The target was a cupin from Nocardia, or possibly one domain of it, and the binder was a 119-residue nanobody.

Target sequence: MSQTPIDLFDSGLHFRPDGNVRAGERRMSTGSDGWQLATFHVETNADVHADHWEVHPSSEEAVCCLSGAMRLYLRPEHPGDDETMVHLTSGTAYVVPRGRWHRIELDQPSDIMSIGLRGGTRREPVARSVAE

Starting nanobody: EVQLVESGGGLVQPGGSLRLSCAASGRTFTLYAMGWFRQAPGQEREFVALIRVRSGKTDYSDSAKGRFTISRDNAKNTVYLQMNSLKPEDTGVYFCAADDLVSWADDYWGQGTQVTVSS

Folding the sequences together gives this model.
Amino acid sequence: MSQTPIDLFDSGLHFRPDGNVRAGERRMSTGSDGWQLATFHVETNADVHADHWEVHPSSEEAVCCLSGAMRLYLRPEHPGDDETMVHLTSGTAYVVPRGRWHRIELDQPSDIMSIGLRGGTRREPVARSVAE
Amino acid sequence: EVQLVESGGGLVQPGGSLRLSCAASGRTFTLYAMGWFRQAPGQEREFVALIRVRSGKTDYSDSAKGRFTISRDNAKNTVYLQMNSLKPEDTGVYFCAADDLVSWADDYWGQGTQVTVSS
């Protein structure tokens, strides 16, 4: 029997391989099976690590804009390639391919929902040219 | 990145008290939550307590409720775990952990501080 409704900004959801869905410690995890859903309220580019690239080698990631507006960038795979940029506004999502480095810049305060497998995520600074 | 340094562990008798501290440094402005986990030998780390940086809301494990209190000094990016009425079952290494506001990265962990409760 479900408890009370889950506040997604306080808890995450864990979609376990056995088909069960649990509210969990959300973001702090010592290791977790299955897919997780987390929701974030963000106000500034610092909140979203706009000055860093991030990669998830274990899965694709759905990045959903629940409110607000943002730009998602995919880092070029080869020297000389252009960056890919995707606008996300309320009600839209982008599925980041497995192993693709990406970052976000906000156009306004936003609520983001992220769905993916946690584990192995890495971050790297954007080169000295700087996300401003 | 963020570095977490725990302190305050030690040896205490059952029924005693300890106060753990965890100081965060580095890019701390993006932290969403900080908290404490513990690990006894041969066991997995288990959740103890958590405080959310922006709202101040707290969560506790069943074993910690009523005995432990987590608090945070916002100005110093330091969290505390006041542990009262300690029991031998509380023995273990206590790790500070922090979660990022946008948690696509793994959590940050400290090196741990030993708490031993023995009669």
């Amino acid at each position: 029997m479900s408890q009370t409704p889950i506040d997604l900004f306080d808890s995450g959801l864990h979609f376990r391989p056995d088909g069960n869905v649990r509210a969990g410690e959300r973001r702090m995890s010592t290791g977790s099976d299955g897919w997780q859903l987390a929701t974030f309220h963000v106000e500034t580019n610092a909140d979203v690590h706009a000055d860093h690239w991030e990669v998830h080698p274990s899965s694709e990631e759905a990045v959903c804009c629940l409110s607000g507006a943002m730009r998602l960038y995919l880092r070029p795979e080869h020297p000389g390639d252009d960056e890919t940029m995707v606008h996300l506004t309320s009600g839209t999502a982008y599925v980041v391919p497995r192993g693709r480095w990406h970052r976000i810049e906000l156009d306004q305060p936003s609520d983001i929902m992220s769905i993916g497998l946690r584990g192995g995520t890495r971050r790297e600074p954007v080169a000295r040219s700087v996300a401003e | 990145e963020v570095q977490l340094v725990e302190s305050g562990g030690g040896l205490v008798q059952p029924g005693g008290s300890l106060r753990l501290s965890c100081a965060a440094s580095g890019r701390t402005f993006t932290l969403y939550a900080m908290g404490w986990f513990r690990q006894a030998p041969g066991q997995e780390r288990e959740f103890v307590a958590l405080i959310r940086v922006r709202s101040g809301k707290t969560d506790y494990s069943d074993s910690a409720k009523g005995r432990f209190t987590i608090s945070r000094d916002n100005a110093k990016n330091t969290v505390y775990l006041q542990m009262n009425s300690l029991k031998p079952e509380d023995t273990g290494v206590y790790f500070c952990a922090a979660d990022d506001l946008v948690s696509w990265a793994d959590d940050y962990w400290g090196q741990g501080t030993q708490v031993t409760v023995s009669s």

The site spanned target strands (including Phe40, Glu61, Ser114 and Thr121), a helical turn at Ala46 to Val48, and loops carrying Asp10, Glu25, Met28, His49 and Arg118. All structures and changes in binding were computed rather than measured.

Each round mutated the reference, meaning the best design so far. Mutations are all in the nanobody, numbered sequentially along its chain.

## Round 1: S103Q, W104K

S103Q with W104K, both in CDR3, was flagged for a large predicted affinity loss and was dropped. Ser103 had only grazed the target, but Trp104 had packed against target His56, Glu61 and Ser114, hydrogen bonding to the last two. The variant had no reliable pose. A flexible, charged lysine may have been a poor substitute for the broad indole ring.

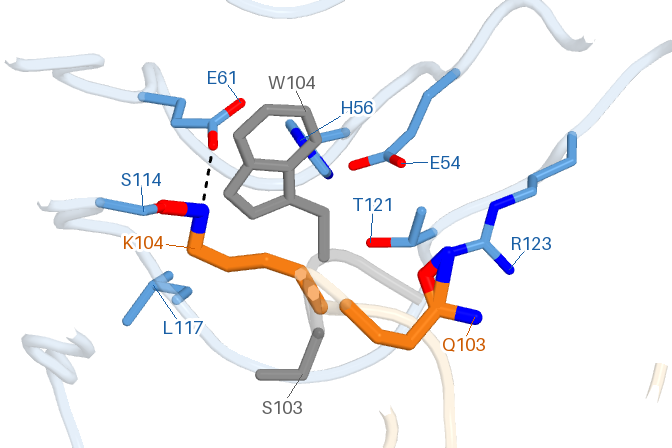
W104K and S103Q near target His56, Glu61 and Ser114, with old side chains gray, new ones orange and target residues blue. In every panel, a dashed line is a polar contact in that particular model; the discussion ignores those that don't recur across predictions.

## Round 2: T30I, D107P

The variant with T30I in CDR1 and D107P in CDR3 showed a computed gain in affinity and became the reference. Ile30 lay against target His49, as threonine had. Pro107 kept the contact with target Met28 but gave up aspartate's salt bridge to Arg118. Binder Leu101 and Trp104 gained backbone hydrogen bonds, so proline may have favored a better-fitting loop shape.

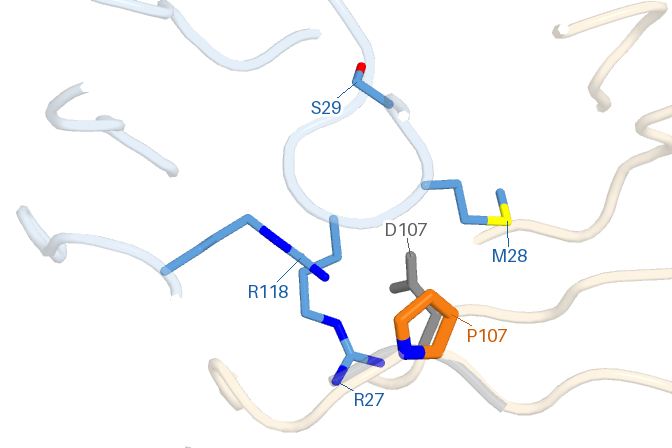
D107P beside target Met28 and Arg118.

## Round 3: A33V, R52N

With A33V in CDR1 and R52N in CDR2, the target was predicted to be held more tightly, and both were kept. Valine's extra methyl groups turned a glancing contact with target Met28 into nonpolar packing. Arg52 had contacted target Asp10, whereas the shorter, neutral Asn52 hydrogen bonded to Glu25. Either could have outweighed the lost salt bridge between binder Arg54 and target Asp47.

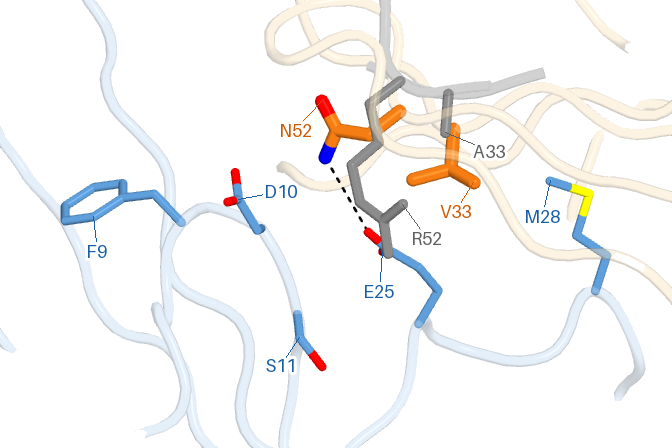
R52N and A33V with target Asp10, Glu25 and Met28.

## Round 4: D100Q, A105T

For D100Q and A105T in CDR3, the verdict was likely worse binding, and the reference stood. Gln100 kept the hydrogen bond to target His49 and added one to Arg123, while Thr105 added packing on Thr121 and Arg123. Some contacts elsewhere were lost and others gained, leaving no clear explanation.

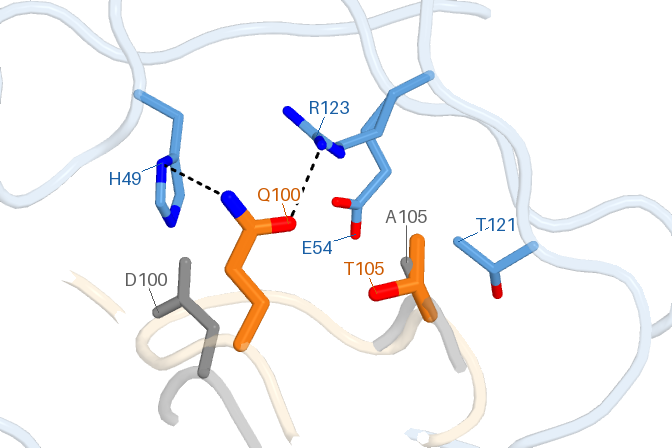
A105T and D100Q near target His49, Thr121 and Arg123.

## Round 5: T28Y, R54T, W104Y

In the T28Y, R54T and W104Y variant, modelled recognition of the target was far poorer than in the reference. No dependable pose emerged. Previously, Thr28 in CDR1 had rested on target Asp47, Arg54 in CDR2 had bonded to the His41 backbone, and Trp104 had filled a pocket lined by Gln36, His56, Glu61 and Ser114. Disturbing any of these could have been responsible.

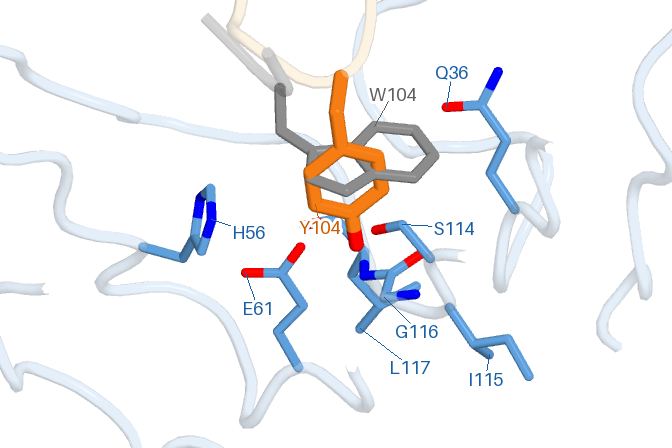
W104Y among target Gln36, His56, Glu61 and Ser114.

## Round 6: S55Q, A98P, D100T

S55Q, A98P and D100T gave a much worse predicted binder, which could not be placed with confidence. Ser55 in CDR2 had hydrogen bonded to target Asp10, and Asp100 to His49. Ala98 had hardly reached the target, but proline there may have distorted the base of CDR3.

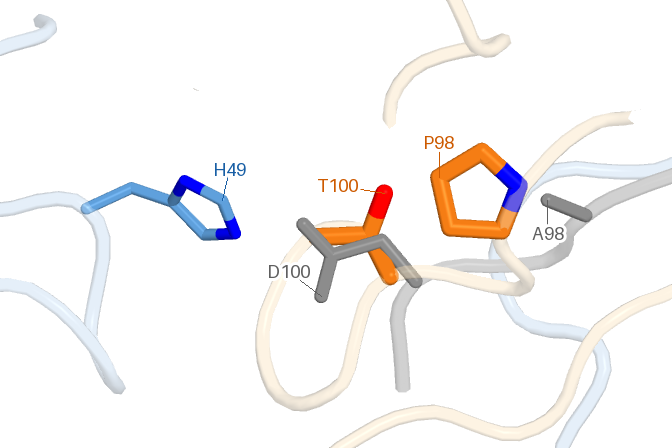
D100T and A98P, with target His49.

## Round 7: G35A, L101R, V102P

G35A in CDR1, with L101R and V102P in CDR3, was flagged for a predicted affinity gain and became the reference. Ala35 brought a methyl group against target Met28. Arg101 kept leucine's backbone hydrogen bond to target Arg26, but packed on Phe40 instead of Arg26. Pro102 retained Phe40 while losing valine's contacts with Val48 and His49. Binder Asp100 also gained a backbone bond to target Arg26, suggesting a better-seated loop, though no mutation could be singled out.

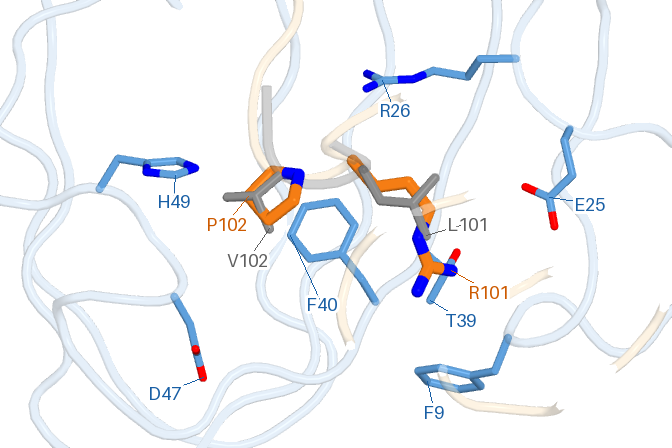
V102P and L101R near target Arg26, Phe40 and His49.

## Round 8: P102A, W104D, A105D

The P102A, W104D and A105D variant showed a large computed loss in affinity. Ala102 still met target Phe40, and Asp105 formed a salt bridge with Arg123. Asp104, however, lost most of tryptophan's packing and put a negative charge beside target Glu61. An underfilled pocket and charge repulsion probably outweighed the new ion pair.

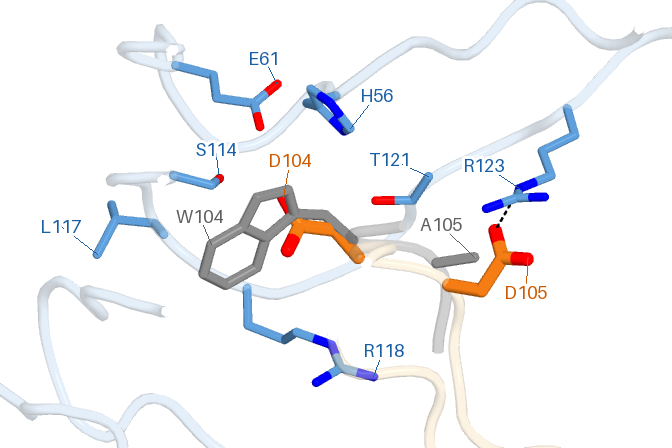
W104D and A105D with target His56, Glu61 and Arg123.

## Round 9: L50R, P102V

With L50R in CDR2 and P102V, the target was expected to be held more weakly. Arg50 lay against target Glu25 as leucine had, without forming a salt bridge. Val102 regained target His49, but neighboring Arg101 lost its contacts with Arg26 and Phe40. Proline may have helped position that neighbor, although L50R was not ruled out as the cause.

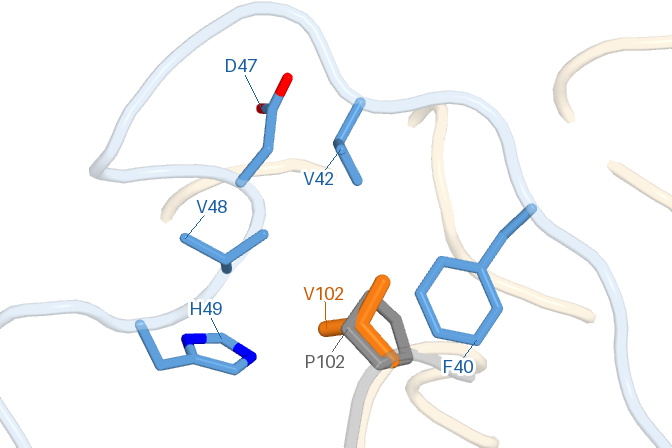
P102V beside target Phe40 and His49.

## Round 10: D99N, P102K, D106Y

For D99N, P102K and D106Y in CDR3, the verdict was likely much worse binding, with no trustworthy pose. Asp99 had formed salt bridges with target Arg26 and Arg118, Pro102 had rested on Phe40, and Asp106 had only brushed Arg118. Removing two negative charges and adding a positive one may have been unfavorable near these arginines.

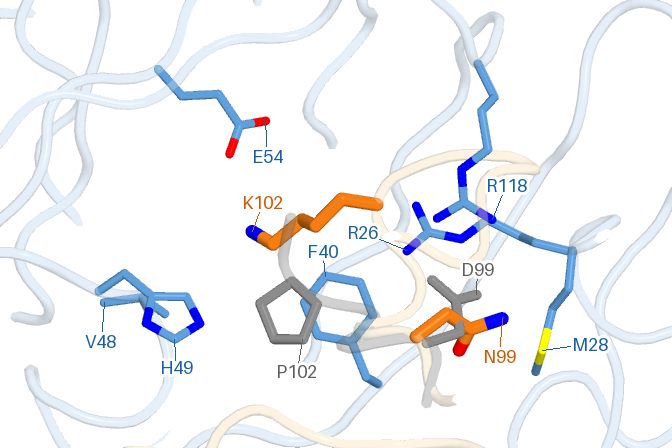
P102K and D99N, overlaid on the earlier pose, with target Arg26, Phe40 and Arg118.

## Round 11: L31Y, W104Y

In the L31Y and W104Y variant, predicted recognition was far poorer than in the reference. Tyr31 in CDR1 kept leucine's contact with target Asp47 but lost Val42. Tyr104 hydrogen bonded to target Gln36, yet no longer packed on His56, Glu61 or Thr121. The pose shifted and CDR2 lost hydrogen bonds, suggesting that an aromatic ring alone could not stand in for tryptophan.

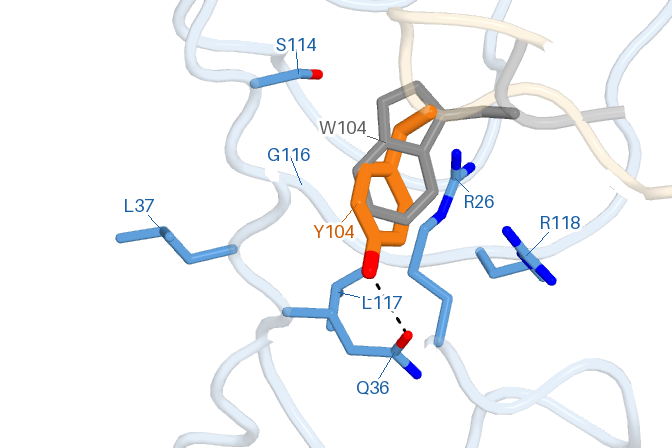
W104Y near target Gln36, Gly116 and Arg118.

## Round 12: L31F, S55I

L31F with S55I made a far worse binder in the prediction. Leu31 had packed on target Val42 and Asp47, whereas Phe31 found no stable contact. Ile55 still touched target Asp10 but had no hydroxyl to hydrogen bond with it. Both losses plausibly contributed, and new salt bridges from CDR3 did not compensate.

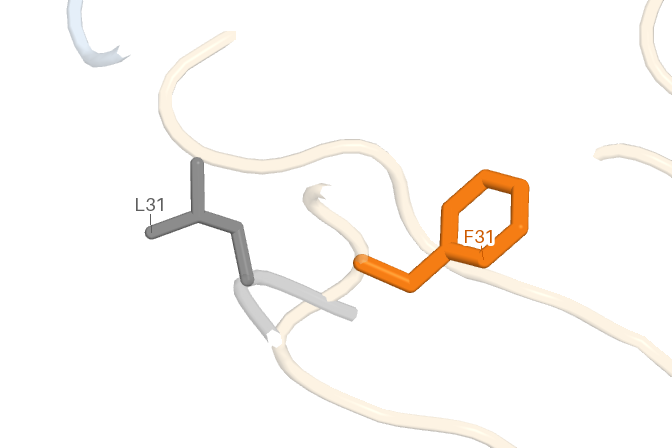
L31F, with the old binder overlaid on the new pose and no target residue close enough to draw.

## Round 13: V33A, N52R

V33A with N52R, which undid round 3, was flagged for a large predicted affinity loss. Ala33 gave up valine's packing on target Glu25 and Met28. Arg52 returned to target Asp10, abandoning asparagine's hydrogen bonds to Glu25 and the Phe9 backbone, and the pose moved. This supported the Val33 and Asn52 pair without separating their contributions.

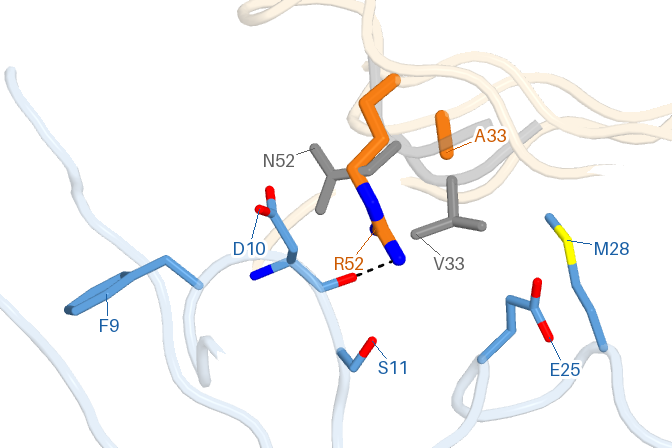
N52R and V33A with target Phe9, Asp10, Glu25 and Met28.

## Round 14: W104L, D106Q

The W104L and D106Q variant showed a large loss in computed affinity. Leu104 still reached target His56, Gly116 and Thr121, but lost the other packing and the hydrogen bonds to Glu61 and Ser114. Position 106 stayed peripheral, so the smaller, purely nonpolar leucine was the likelier cause.

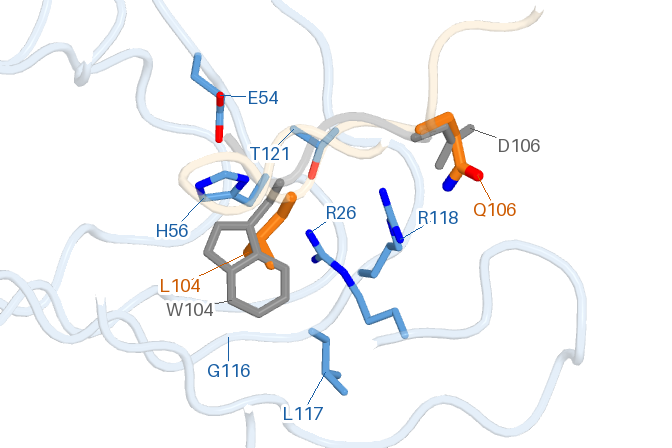
W104L and D106Q near target His56, Gly116, Arg118 and Thr121.

## Round 15: N52K, W104T

With N52K and W104T, the target was predicted to be held much more weakly. Lys52 replaced asparagine's hydrogen bonds with contacts that included salt bridges to target Asp10 and Glu25. Thr104 touched only target Gln36, Ser114 and Ile115, and the binder shifted. The added ion pairs apparently could not offset a largely vacated pocket.

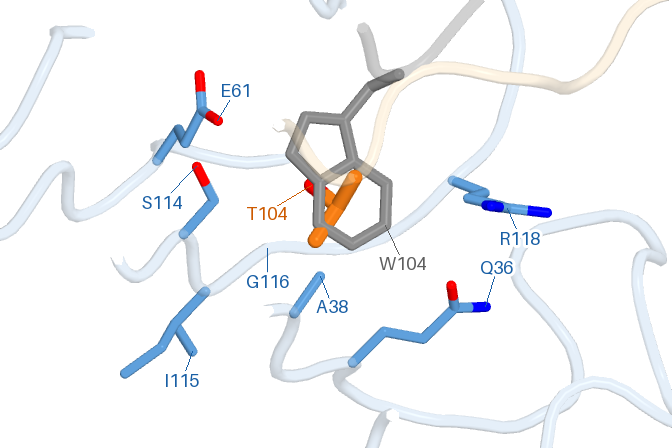
W104T among target Gln36, Glu61, Ser114 and Ile115.

## Round 16: D100E, R101K, S103V

For D100E, R101K and S103V in CDR3, the verdict was likely far worse binding, and the pose was unresolved. All three original residues had made backbone hydrogen bonds to target Arg26. Asp100 had also bonded to His49, Arg101 had packed on Phe40, and Ser103 had bonded to Glu54. Charges were conserved, so side-chain shape or the missing hydroxyl may have mattered.

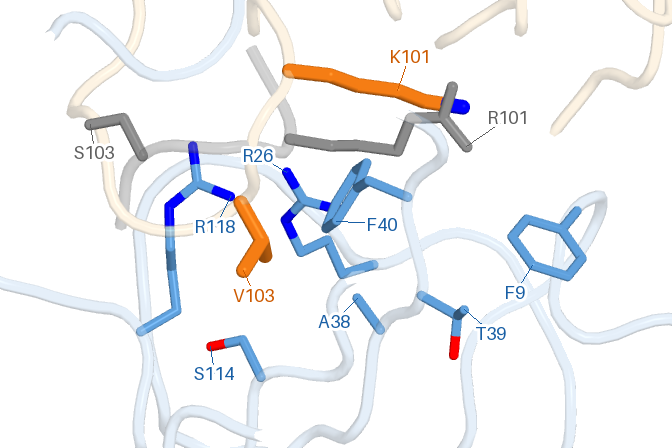
S103V and R101K near target Arg26 and Phe40.

## Final design

The best design came from round 7 and carried T30I, A33V, G35A, R52N, L101R, V102P and D107P. It was predicted to bind far better than the starting nanobody, with a confidently modelled interface.

Final nanobody: EVQLVESGGGLVQPGGSLRLSCAASGRTFILYVMAWFRQAPGQEREFVALINVRSGKTDYSDSAKGRFTISRDNAKNTVYLQMNSLKPEDTGVYFCAADDRPSWADPYWGQGTQVTVSS

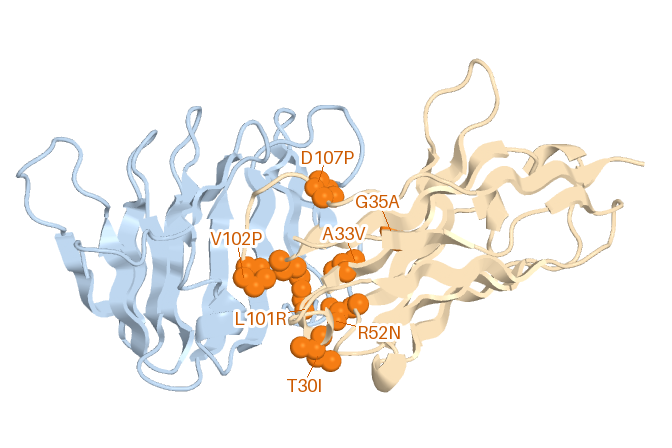
The final complex, with the target pale blue, the binder pale orange and side chains that differ from the start as orange spheres.

## What the target wants

The predictions favored an interface built around binder Trp104, which filled the target pocket and hydrogen bonded to Glu61 and Ser114. Every variant replacing it fared far worse, although each carried other mutations too. The rest of CDR3 was best served by Asp99 between target Arg26 and Arg118, Asp100 at His49, Ser103 at Glu54, Arg101 and Pro102 against Phe40, and Pro107 against Met28.

Outside CDR3, the favored design placed small nonpolar side chains (Val33, Ala35) on target Met28 and Leu31 on Val42. Short polar ones, Asn52 and Ser55, hydrogen bonded to target Glu25 and Asp10.

The predictions argued against smaller or charged residues at binder position 104, aromatics at 31, long basic residues at 52, and replacing Asp100. Extra salt bridges did not make up for lost packing and hydrogen bonds.